# Design review: a nanobody against an AcrR family regulator

The site on this Actinomycetes AcrR family transcriptional regulator posed a problem of mixed chemistry. Its mostly helical surface interspersed nonpolar side chains with arginines, glutamates and histidines, so a binder had to cover greasy patches without burying charges that lacked a partner.

Target sequence: MSSADRRKNAMTATKPTMPSRRPNRAGLEARQRIMEAAVRLFAENGYHGTGIEMVSGETGIGRGALYHHIGSKENLLFEICHHRMSDLLERSRRIVATDAGAEVRFRELMRATVRNLAENTSEWVVTFQEFKALTGRRKTVIQEAREQYEEIVDRLLREGAETGEFARLDPLVTKAVLGLYNYSYAWLRPDGERTPEEVADLFTDALLAGISSGSVPPSSAK

Starting nanobody (VHH) sequence: EVQLVESGGGLVQAGGSLRLSCAASGFTFSIIFMTWYRQAPGKEREWVAAIVGGGLTGYADSVKGRFTISRDNSKNTVYLQMNSLKPEDTAVYYCNVEPLGLSSPGGDYWGQGTQVTVSS

Predicted complex (target, then binder):
């Protein structure tokens, strides 16, 4: 191992300094175009159904230059998923850090989540449906980011139960909650009659009313 | 020039703790992955913990809950806190950096490794 490490270090020492210190504007714009094209193509054709030549054709960037920007097709998928999860987590953490009560914070978190899903539909299609094509550490990082979001939601539900704002909730309810809100990426339309916030509030009203206490009385009994 | 130097390895009793450090020099670029790998004698190198530039982390199942990866940007250093160590954690631990969006023959940057030995 140390001789391989010495060769790796020598290889690094003889390579040109990476332009990481000052990426030029054209390179950053090219990367953005690549990301946008990949999101559309992965969402439409699936990860495995999208060849790098399709991204090259969509962007007008040759294969060699394309690989220089992204490293690999898998890395491109990872960056899409990572961007979506990082943005969601960052916004979620700011909301839950406020001094409002647990119900207020939960409602705002769900509104923000559904808004995020509606505004970034293709990216969320890729993130939910194609992330399993990731392998190794890339897949694990995205899985754990999803678990971190689940923990944020679970903590709010537990806090509200402790303050009496919510009824006691089984930890499995957190998974059901995530399924309810997150699946909206599959059917929510940006041009629908209800805003993302209205959809989130409808789901939250149903959830907080509780299944046992908030069940609609059987209308057939009338 | 990018250099990665691991430290903090040593001999420890089962159940004990160690903190590994990976000091990076020449780091003026975004890094997509900073990863700790390990390799036990006669076994394949395996990743154990990773952290990306946005702060997201990932852990191999064998170390989840016991190991914590972190970074200190002011010191250009990545840490691996290893708690509840087991004899099967005995290995040479390597720091790895995968640069954002750049590939070269030979791939990532690697450190020289630091030995961790957990006695039963």
């Amino acid at each position: 191992m140390s001789s391989a490490d010495r060769r790796k270090n020598a290889m690094t020492a003889t390579k040109p300094t990476m332009p990481s210190r000052r990426p030029n504007r054209a390179g950053l714009e090219a990367r953005q175009r690549i990301m946008e094209a990949a999101v559309r193509l992965f969402a439409e054709n699936g990860y495995h159904g999208t060849g790098i030549e399709m991204v090259s054709g969509e962007t007008g960037i040759g294969r060699g230059a394309l690989y220089h920007h992204i490293g690999s097709k898998e890395n491109l998928l990872f960056e899409i998923c990572h961007h979506r999860m990082s943005d969601l987590l960052e916004r979620s953490r700011r909301i839950v850090a406020t001094d409002a009560g647990a119900e207020v914070r939960f409602r705002e978190l769900m509104r923000a989540t559904v808004r995020n899903l509606a505004e970034n539909t293709s990216e969320w299609v890729v993130t939910f449906q194609e992330f399993k094509a990731l392998t190794g550490r890339r897949k694990t990082v995205i899985q754990e980011a999803r678990e971190q979001y689940e923990e944020i939601v679970d903590r709010l539900l537990r806090e509200g139960a402790e303050t009496g704002e919510f009824a006691r909730l089984d930890p499995l309810v957190t998974k059901a909650v995530l399924g309810l809100y997150n699946y909206s990426y599959a059917w929510l339309r940006p041009d629908g009659e209800r805003t993302p916030e209205e959809v989130a509030d409808l789901f939250t009203d149903a959830l907080l009313a509780g299944i046992s206490s908030g069940s609609v009385p059987p209308s057939s009994a009338k | 020039e990018v250099q990665l130097v691991e430290s903090g390895g040593g001999l420890v009793q089962a159940g004990g703790s160690l903190r590994l450090s990976c000091a990076a020099s020449g780091f003026t670029f975004s890094i997509i992955f900073m990863t700790w790998y390990r390799q036990a004698p006669g076994k394949e190198r395996e990743w154990v913990a990773a952290i990306v530039g946005g702060g997201l982390t990932g852990y191999a199942d064998s170390v989840k809950g016991r190991f914590t990866i972190s970074r200190d940007n002011s010191k250009n250093t990545v840490y691996l806190q290893m708690n509840s160590l087991k004899p099967e954690d005995t290995a040479v631990y390597y720091c790895n950096v995968e640069p954002l969006g750049l590939s070269s023959p030979g791939g990532d940057y690697w450190g020289q490794g630091t030995q961790v030995t957990v006695s039963s």

All structures and binding outcomes here were computed, with each verdict drawn from a model's assessment of the interface and none from measurement. Residues are numbered sequentially along each chain, without an antibody numbering scheme.

In the starting model, binder F33, T35, Y37, W47 and A50 surrounded target R137, while binder E98 formed salt bridges with target R137 and R138. Binder V52 and L56 lay against target H82. Each mutant was built on, and compared with, the best design so far, called the incumbent.

## 1. T28S, N96F, L100I

Introducing T28S, N96F and L100I into the binder greatly decreased its predicted affinity. The original contacts were light: binder T28 with target S20 and R21, binder N96 with target R137, and binder L100 with target R31 and E79. The mutant could not be placed reliably and was dropped. Phenylalanine may have crowded the residues around target R137, but no replacement was isolated.

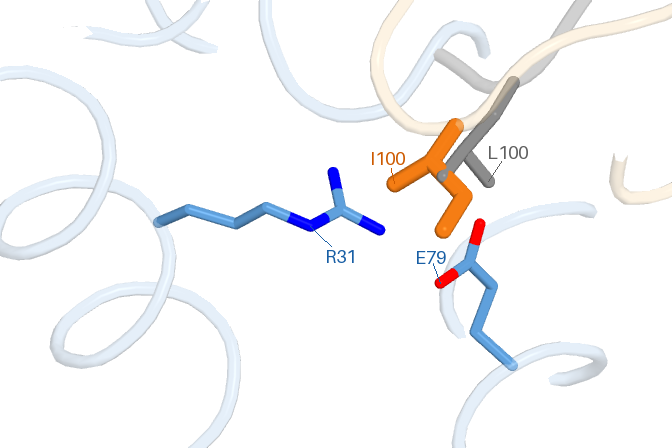
L100I beside target R31 and E79, with the old side chain gray, the new one orange and target residues blue. In every panel, a dashed line is a polar contact in that particular model; the text follows the consensus of the predictions, so the two can differ.

## 2. G58E

G58E, when placed in the incumbent, shifted predicted binding sharply for the worse. Binder G58 had grazed target T140, V141 and E144, and the mutant had no dependable pose. Glutamate probably added bulk where there was little room, along with a negative charge near target E144. Glycine stayed.

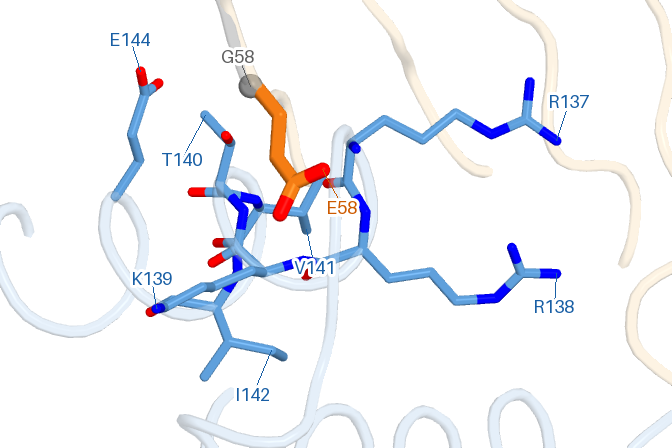
G58E laid onto the earlier design's pose, with target residues including T140, V141 and E144.

## 3. G54K, L56V, D108N

For G54K, L56V and D108N together, the model expected binding to fall. Binder L56 had rested against target H82, V141 and A145, while binder G54 and D108 had only brushed target H82 and R137, respectively. The shorter valine may have given up useful packing, but the mutant's pose was too uncertain to assign a cause. None was kept.

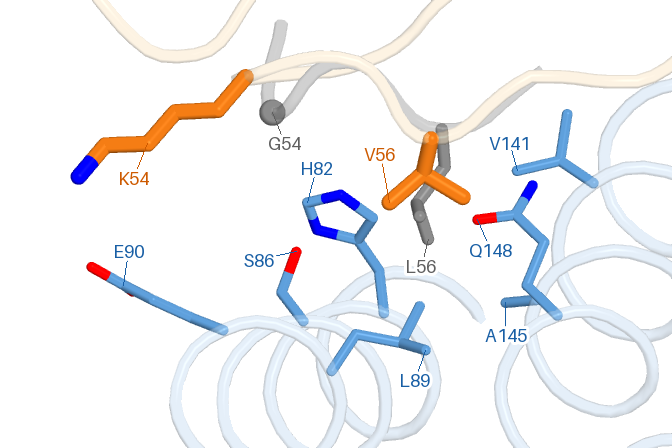
L56V and G54K, with target residues including H82, V141 and A145.

## 4. G26A

The model said G26A left the interface about as strong as before. Neither glycine nor alanine at this CDR1 position made a consistent target contact, so the added methyl group presumably had little to act on. The pose moved, but the starting design remained the incumbent.

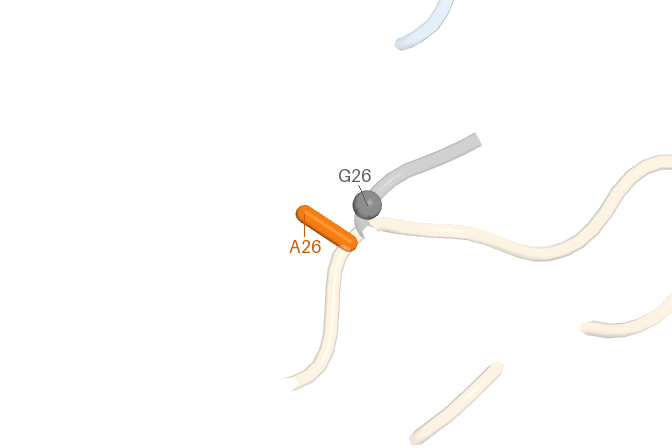
G26A, with no target residue close enough to be drawn.

## 5. G101R

The G101R mutant gained predicted affinity and became the incumbent. Glycine had only skimmed target R31 and the stretch from Y67 to G71. In a shifted pose, arginine lay against target H69 and I70, and its backbone hydrogen-bonded to target E79. Binder G53 also gained a backbone hydrogen bond to target H82. No salt bridge appeared, which suggested that packing and backbone placement mattered more than the added charge.

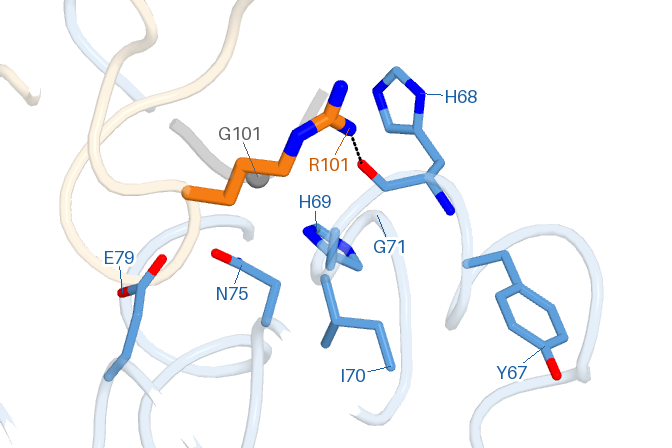
G101R, with target residues including H69, I70 and E79.

## 6. S104G

With S104G, binding was expected to stay level with the incumbent. Serine had lightly contacted target R31, and glycine was similarly peripheral to target P23 and R31. The pose adjusted, bringing binder V52 against target V141 and binder L100 against target F78, but these contacts yielded no clear net benefit. The replacement was not adopted.

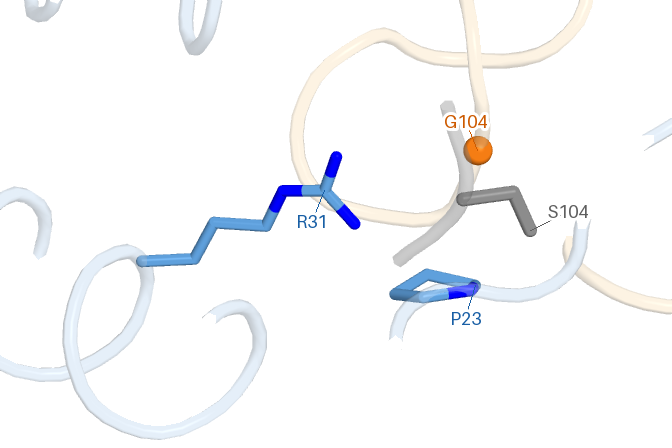
S104G near target P23 and R31.

## 7. F33Y, L102V, D108N

Introducing F33Y, L102V and D108N steeply decreased predicted affinity, and the mutant was set aside without a trustworthy pose. Binder F33 had nestled against target F78, R137 and V141. Binder L102 had covered target M35, L76 and E79, with a backbone hydrogen bond to the last, whereas binder D108 had no stable contact. A buried tyrosine hydroxyl or the shorter reach of valine could each have been responsible.

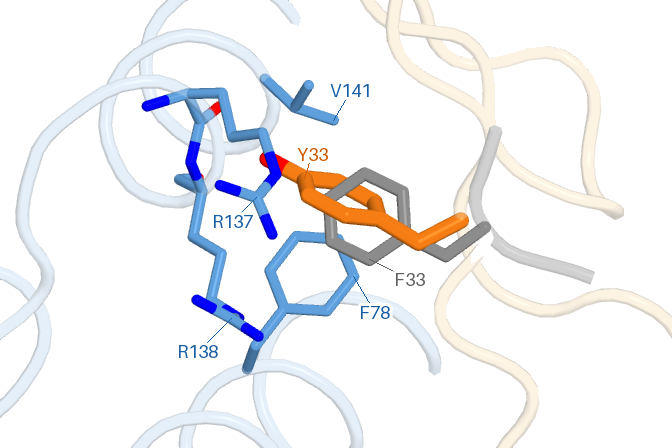
F33Y among target F78, R137, R138 and V141.

## 8. R101N, S104Y, P105Q

R101N, S104Y and P105Q, when placed in the incumbent, left predicted binding about where it was. The pose changed, and binder N101 leaned on target H68 in place of arginine's contacts with target H69, I70 and E79. Binder positions 104 and 105 lost their faint contacts around target R31. Arginine thus seemed dispensable, at least in this combination, but the incumbent stood.

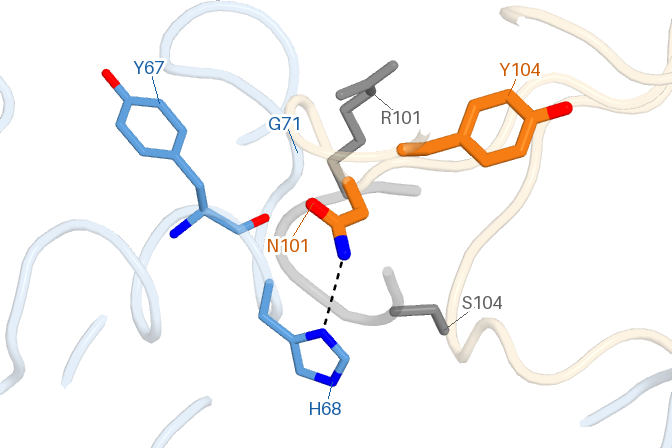
R101N and S104Y near target Y67, H68 and G71, with the old binder laid onto the new pose.

## 9. L56M, T57I, G106A

For L56M, T57I and G106A, the model expected binding to rise, and all three were carried forward. Binder M56 kept leucine's contacts with target H82, V141 and A145 and also reached target M85, S86 and I142. Binder I57, like threonine, sat loosely by target V141, E144 and Q148, and binder A106 grazed target H68. As the pose shifted, binder G54 gained a backbone hydrogen bond to target R93.

Methionine's long, flexible side chain plausibly fitted further between the two target helices, although its share of the gain was not isolated.

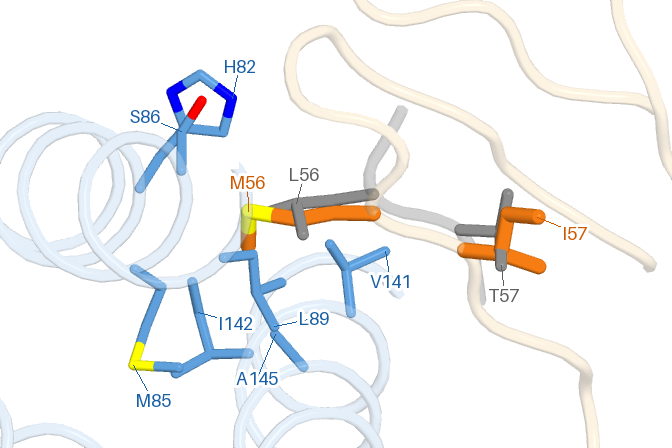
L56M and T57I, with target residues including H82, M85, S86 and I142.

## 10. I57Q

With I57Q, binding was expected to drop far below that of the incumbent. Isoleucine had made only glancing contacts with target T140, V141, E144 and Q148, and the mutant could not be positioned with confidence. Such light contacts did not explain so large a loss. A β-branched residue may have helped hold CDR2 in shape, and isoleucine was retained.

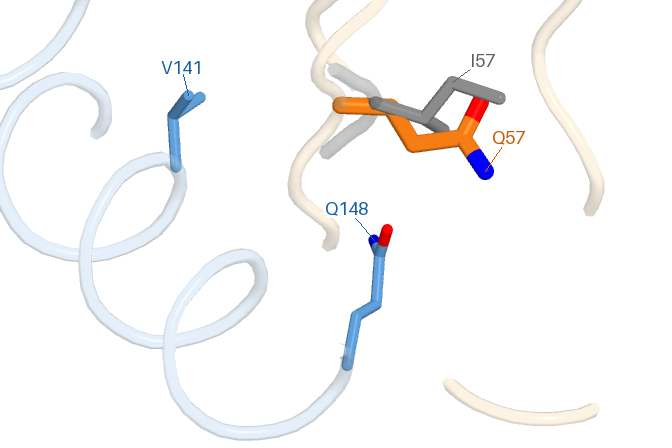
I57Q near target V141 and Q148.

## 11. F33L

The model said F33L weakened the interface. Phenylalanine had sat snugly against target F78, R137, R138 and V141, whereas leucine, in an altered pose, only brushed target F78 and R137. A flat aromatic ring can lie against both another ring and arginine side chains, and leucine probably could not supply that surface. Binder F33 stayed.

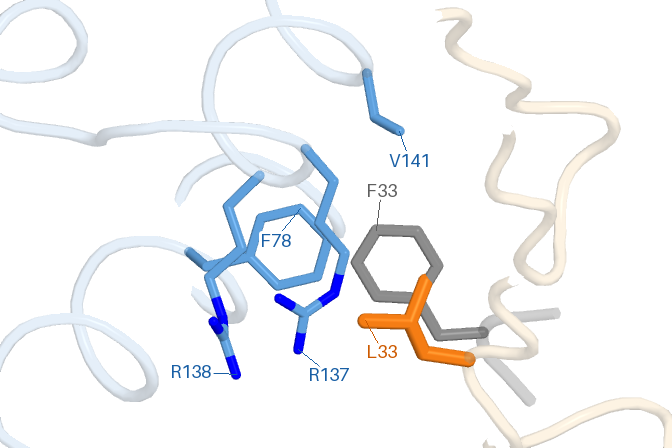
F33L among target F78, R137, R138 and V141.

## 12. S104G

The S104G mutant, made this time in the updated incumbent, gained predicted affinity and was adopted. The pose shifted, and serine's marginal contact with target R31 became a hydrogen bond from the glycine backbone. Glycine's conformational freedom may have allowed this. The same replacement had been neutral before L56M, T57I and G106A were present, so its value appeared to depend on the surrounding sequence.

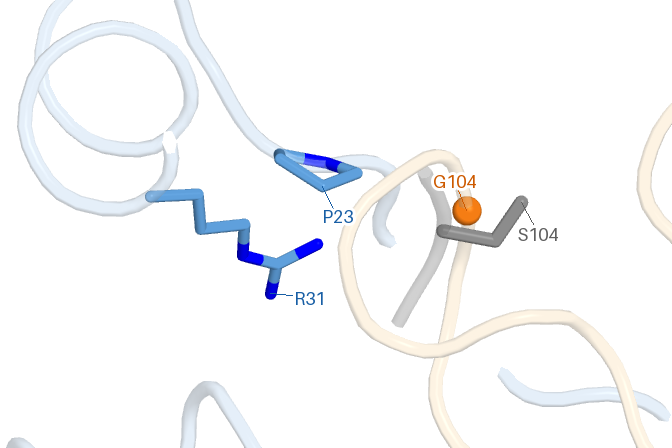
S104G beside target P23 and R31.

## 13. F33Y, I57V, L102F

Introducing F33Y, I57V and L102F severely decreased predicted affinity and left no credible pose, so none was kept. Binder F33 had occupied the patch around target F78, and binder I57 had skimmed target V141, E144 and Q148. Binder L102 had lain against target R31, M35 and E79, where phenylalanine may have been too bulky. F33Y had now appeared in two heavy losses, but always alongside a replacement of binder L102, so their effects could not be separated.

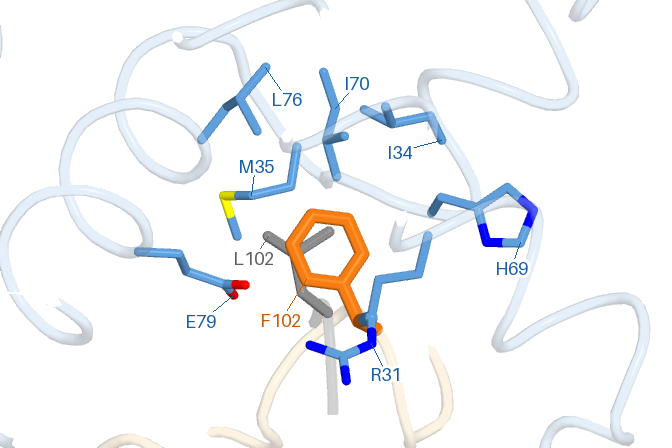
L102F, with target residues including R31, M35, L76 and E79.

## 14. G58L, N96L, L102T

G58L, N96L and L102T, when placed in the incumbent, shifted predicted binding very unfavorably. The mutant had no reliable placement and was discarded. Leucine may have overfilled the gap between binder G58 and target T140, V141 and E144, consistent with G58E. However, N96L also removed a polar group near target R137, and threonine offered less nonpolar surface than leucine for target M35.

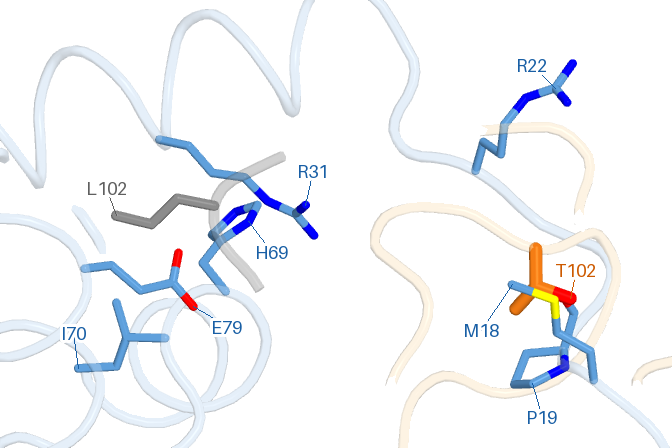
L102T laid onto the earlier design's pose, with target residues including R31, I70 and E79.

## 15. F29S, R101I, D108E

For F29S, R101I and D108E, the model expected binding to rise, and this mutant became the incumbent. Binder I101 preserved arginine's backbone hydrogen bonds to target R31 and E79 but gave up its hydrogen bond to the target H68 backbone. Its packing extended beyond target I70 to R31, M35, N75, L76 and E79.

In the adjusted pose, binder L102 met target Q32, binder P105 settled against target H68, and the backbones of binder A106 and target H68 hydrogen-bonded. Binder L102 stopped packing against target E79, and binder G104 lost its bond to target R31. Binder positions 29 and 108 had no persistent contacts before or after, so isoleucine's fit in a partly nonpolar pocket was the likeliest explanation, though it was not tested alone.

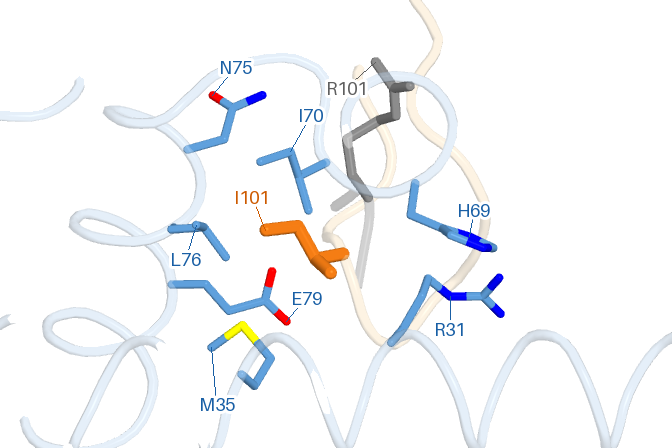
R101I, with target residues including R31, M35, I70, L76 and E79.

## 16. I101E

The model said I101E greatly weakened the interface, and it was rejected. Glutamate held none of isoleucine's contacts. As the pose moved, binder L102 left target Q32, and binder A106 left target H69 and I70. A new salt bridge between binder E108 and target R137 did not compensate. Burying a carboxylate beside target M35, L76 and the like-charged E79 was probably too costly.

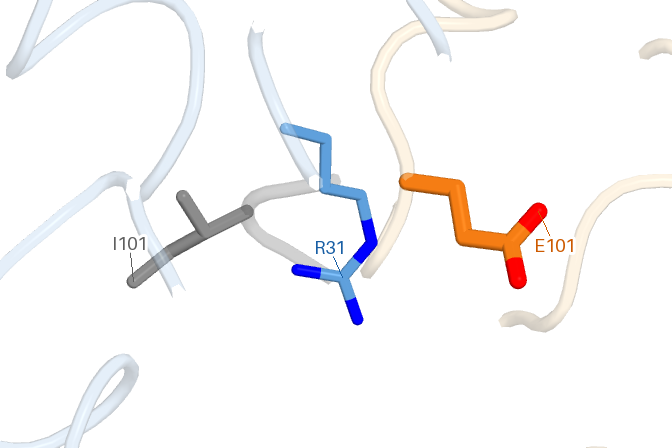
I101E and target R31, with the old binder laid onto the new pose.

## The final design and what the target favored

The best design was mutant 15, which carried F29S, L56M, T57I, G101I, S104G, G106A and D108E relative to the start. Its predicted binding was far better than that of the starting nanobody, and its interface was modelled with confidence.

Final sequence: EVQLVESGGGLVQAGGSLRLSCAASGFTSSIIFMTWYRQAPGKEREWVAAIVGGGMIGYADSVKGRFTISRDNSKNTVYLQMNSLKPEDTAVYYCNVEPLILSGPAGEYWGQGTQVTVSS

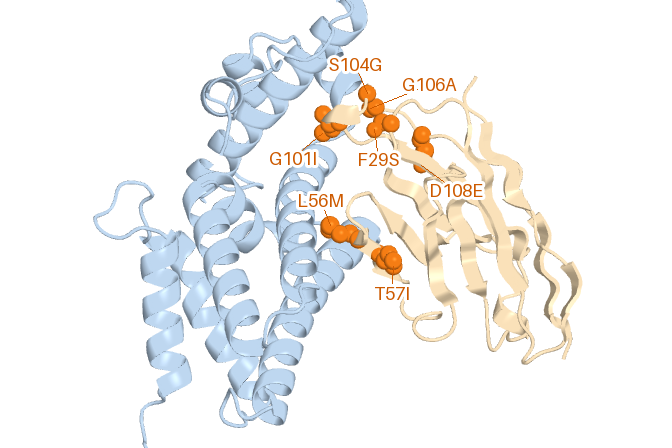
The whole final complex, with the target pale blue, the binder pale orange and side chains that differ from the start shown as orange spheres.

The predictions favored an aromatic and acidic surround for target R137 and R138. Phenylalanine was preferred to leucine at binder position 33, supported by binder Y37, W47 and E98, which were never varied. In CDR2, the favored combination was a long nonpolar M56 reaching target M85 and I142, a β-branched I57, and glycine at 58.

In CDR3, the predictions favored aliphatic I101 and L102 around target M35, with their backbones hydrogen-bonding to target E79. Glycine at binder position 104 helped in one context, and binder A106 paired with the backbone of target H68 and H69.

The clearest replacements to avoid were glutamate at binder positions 58 and 101, glutamine at 57 and leucine at 33. Tyrosine at 33, hydrophobic replacements of N96 and departures from L102 also accompanied large predicted losses, but only in combination with other changes.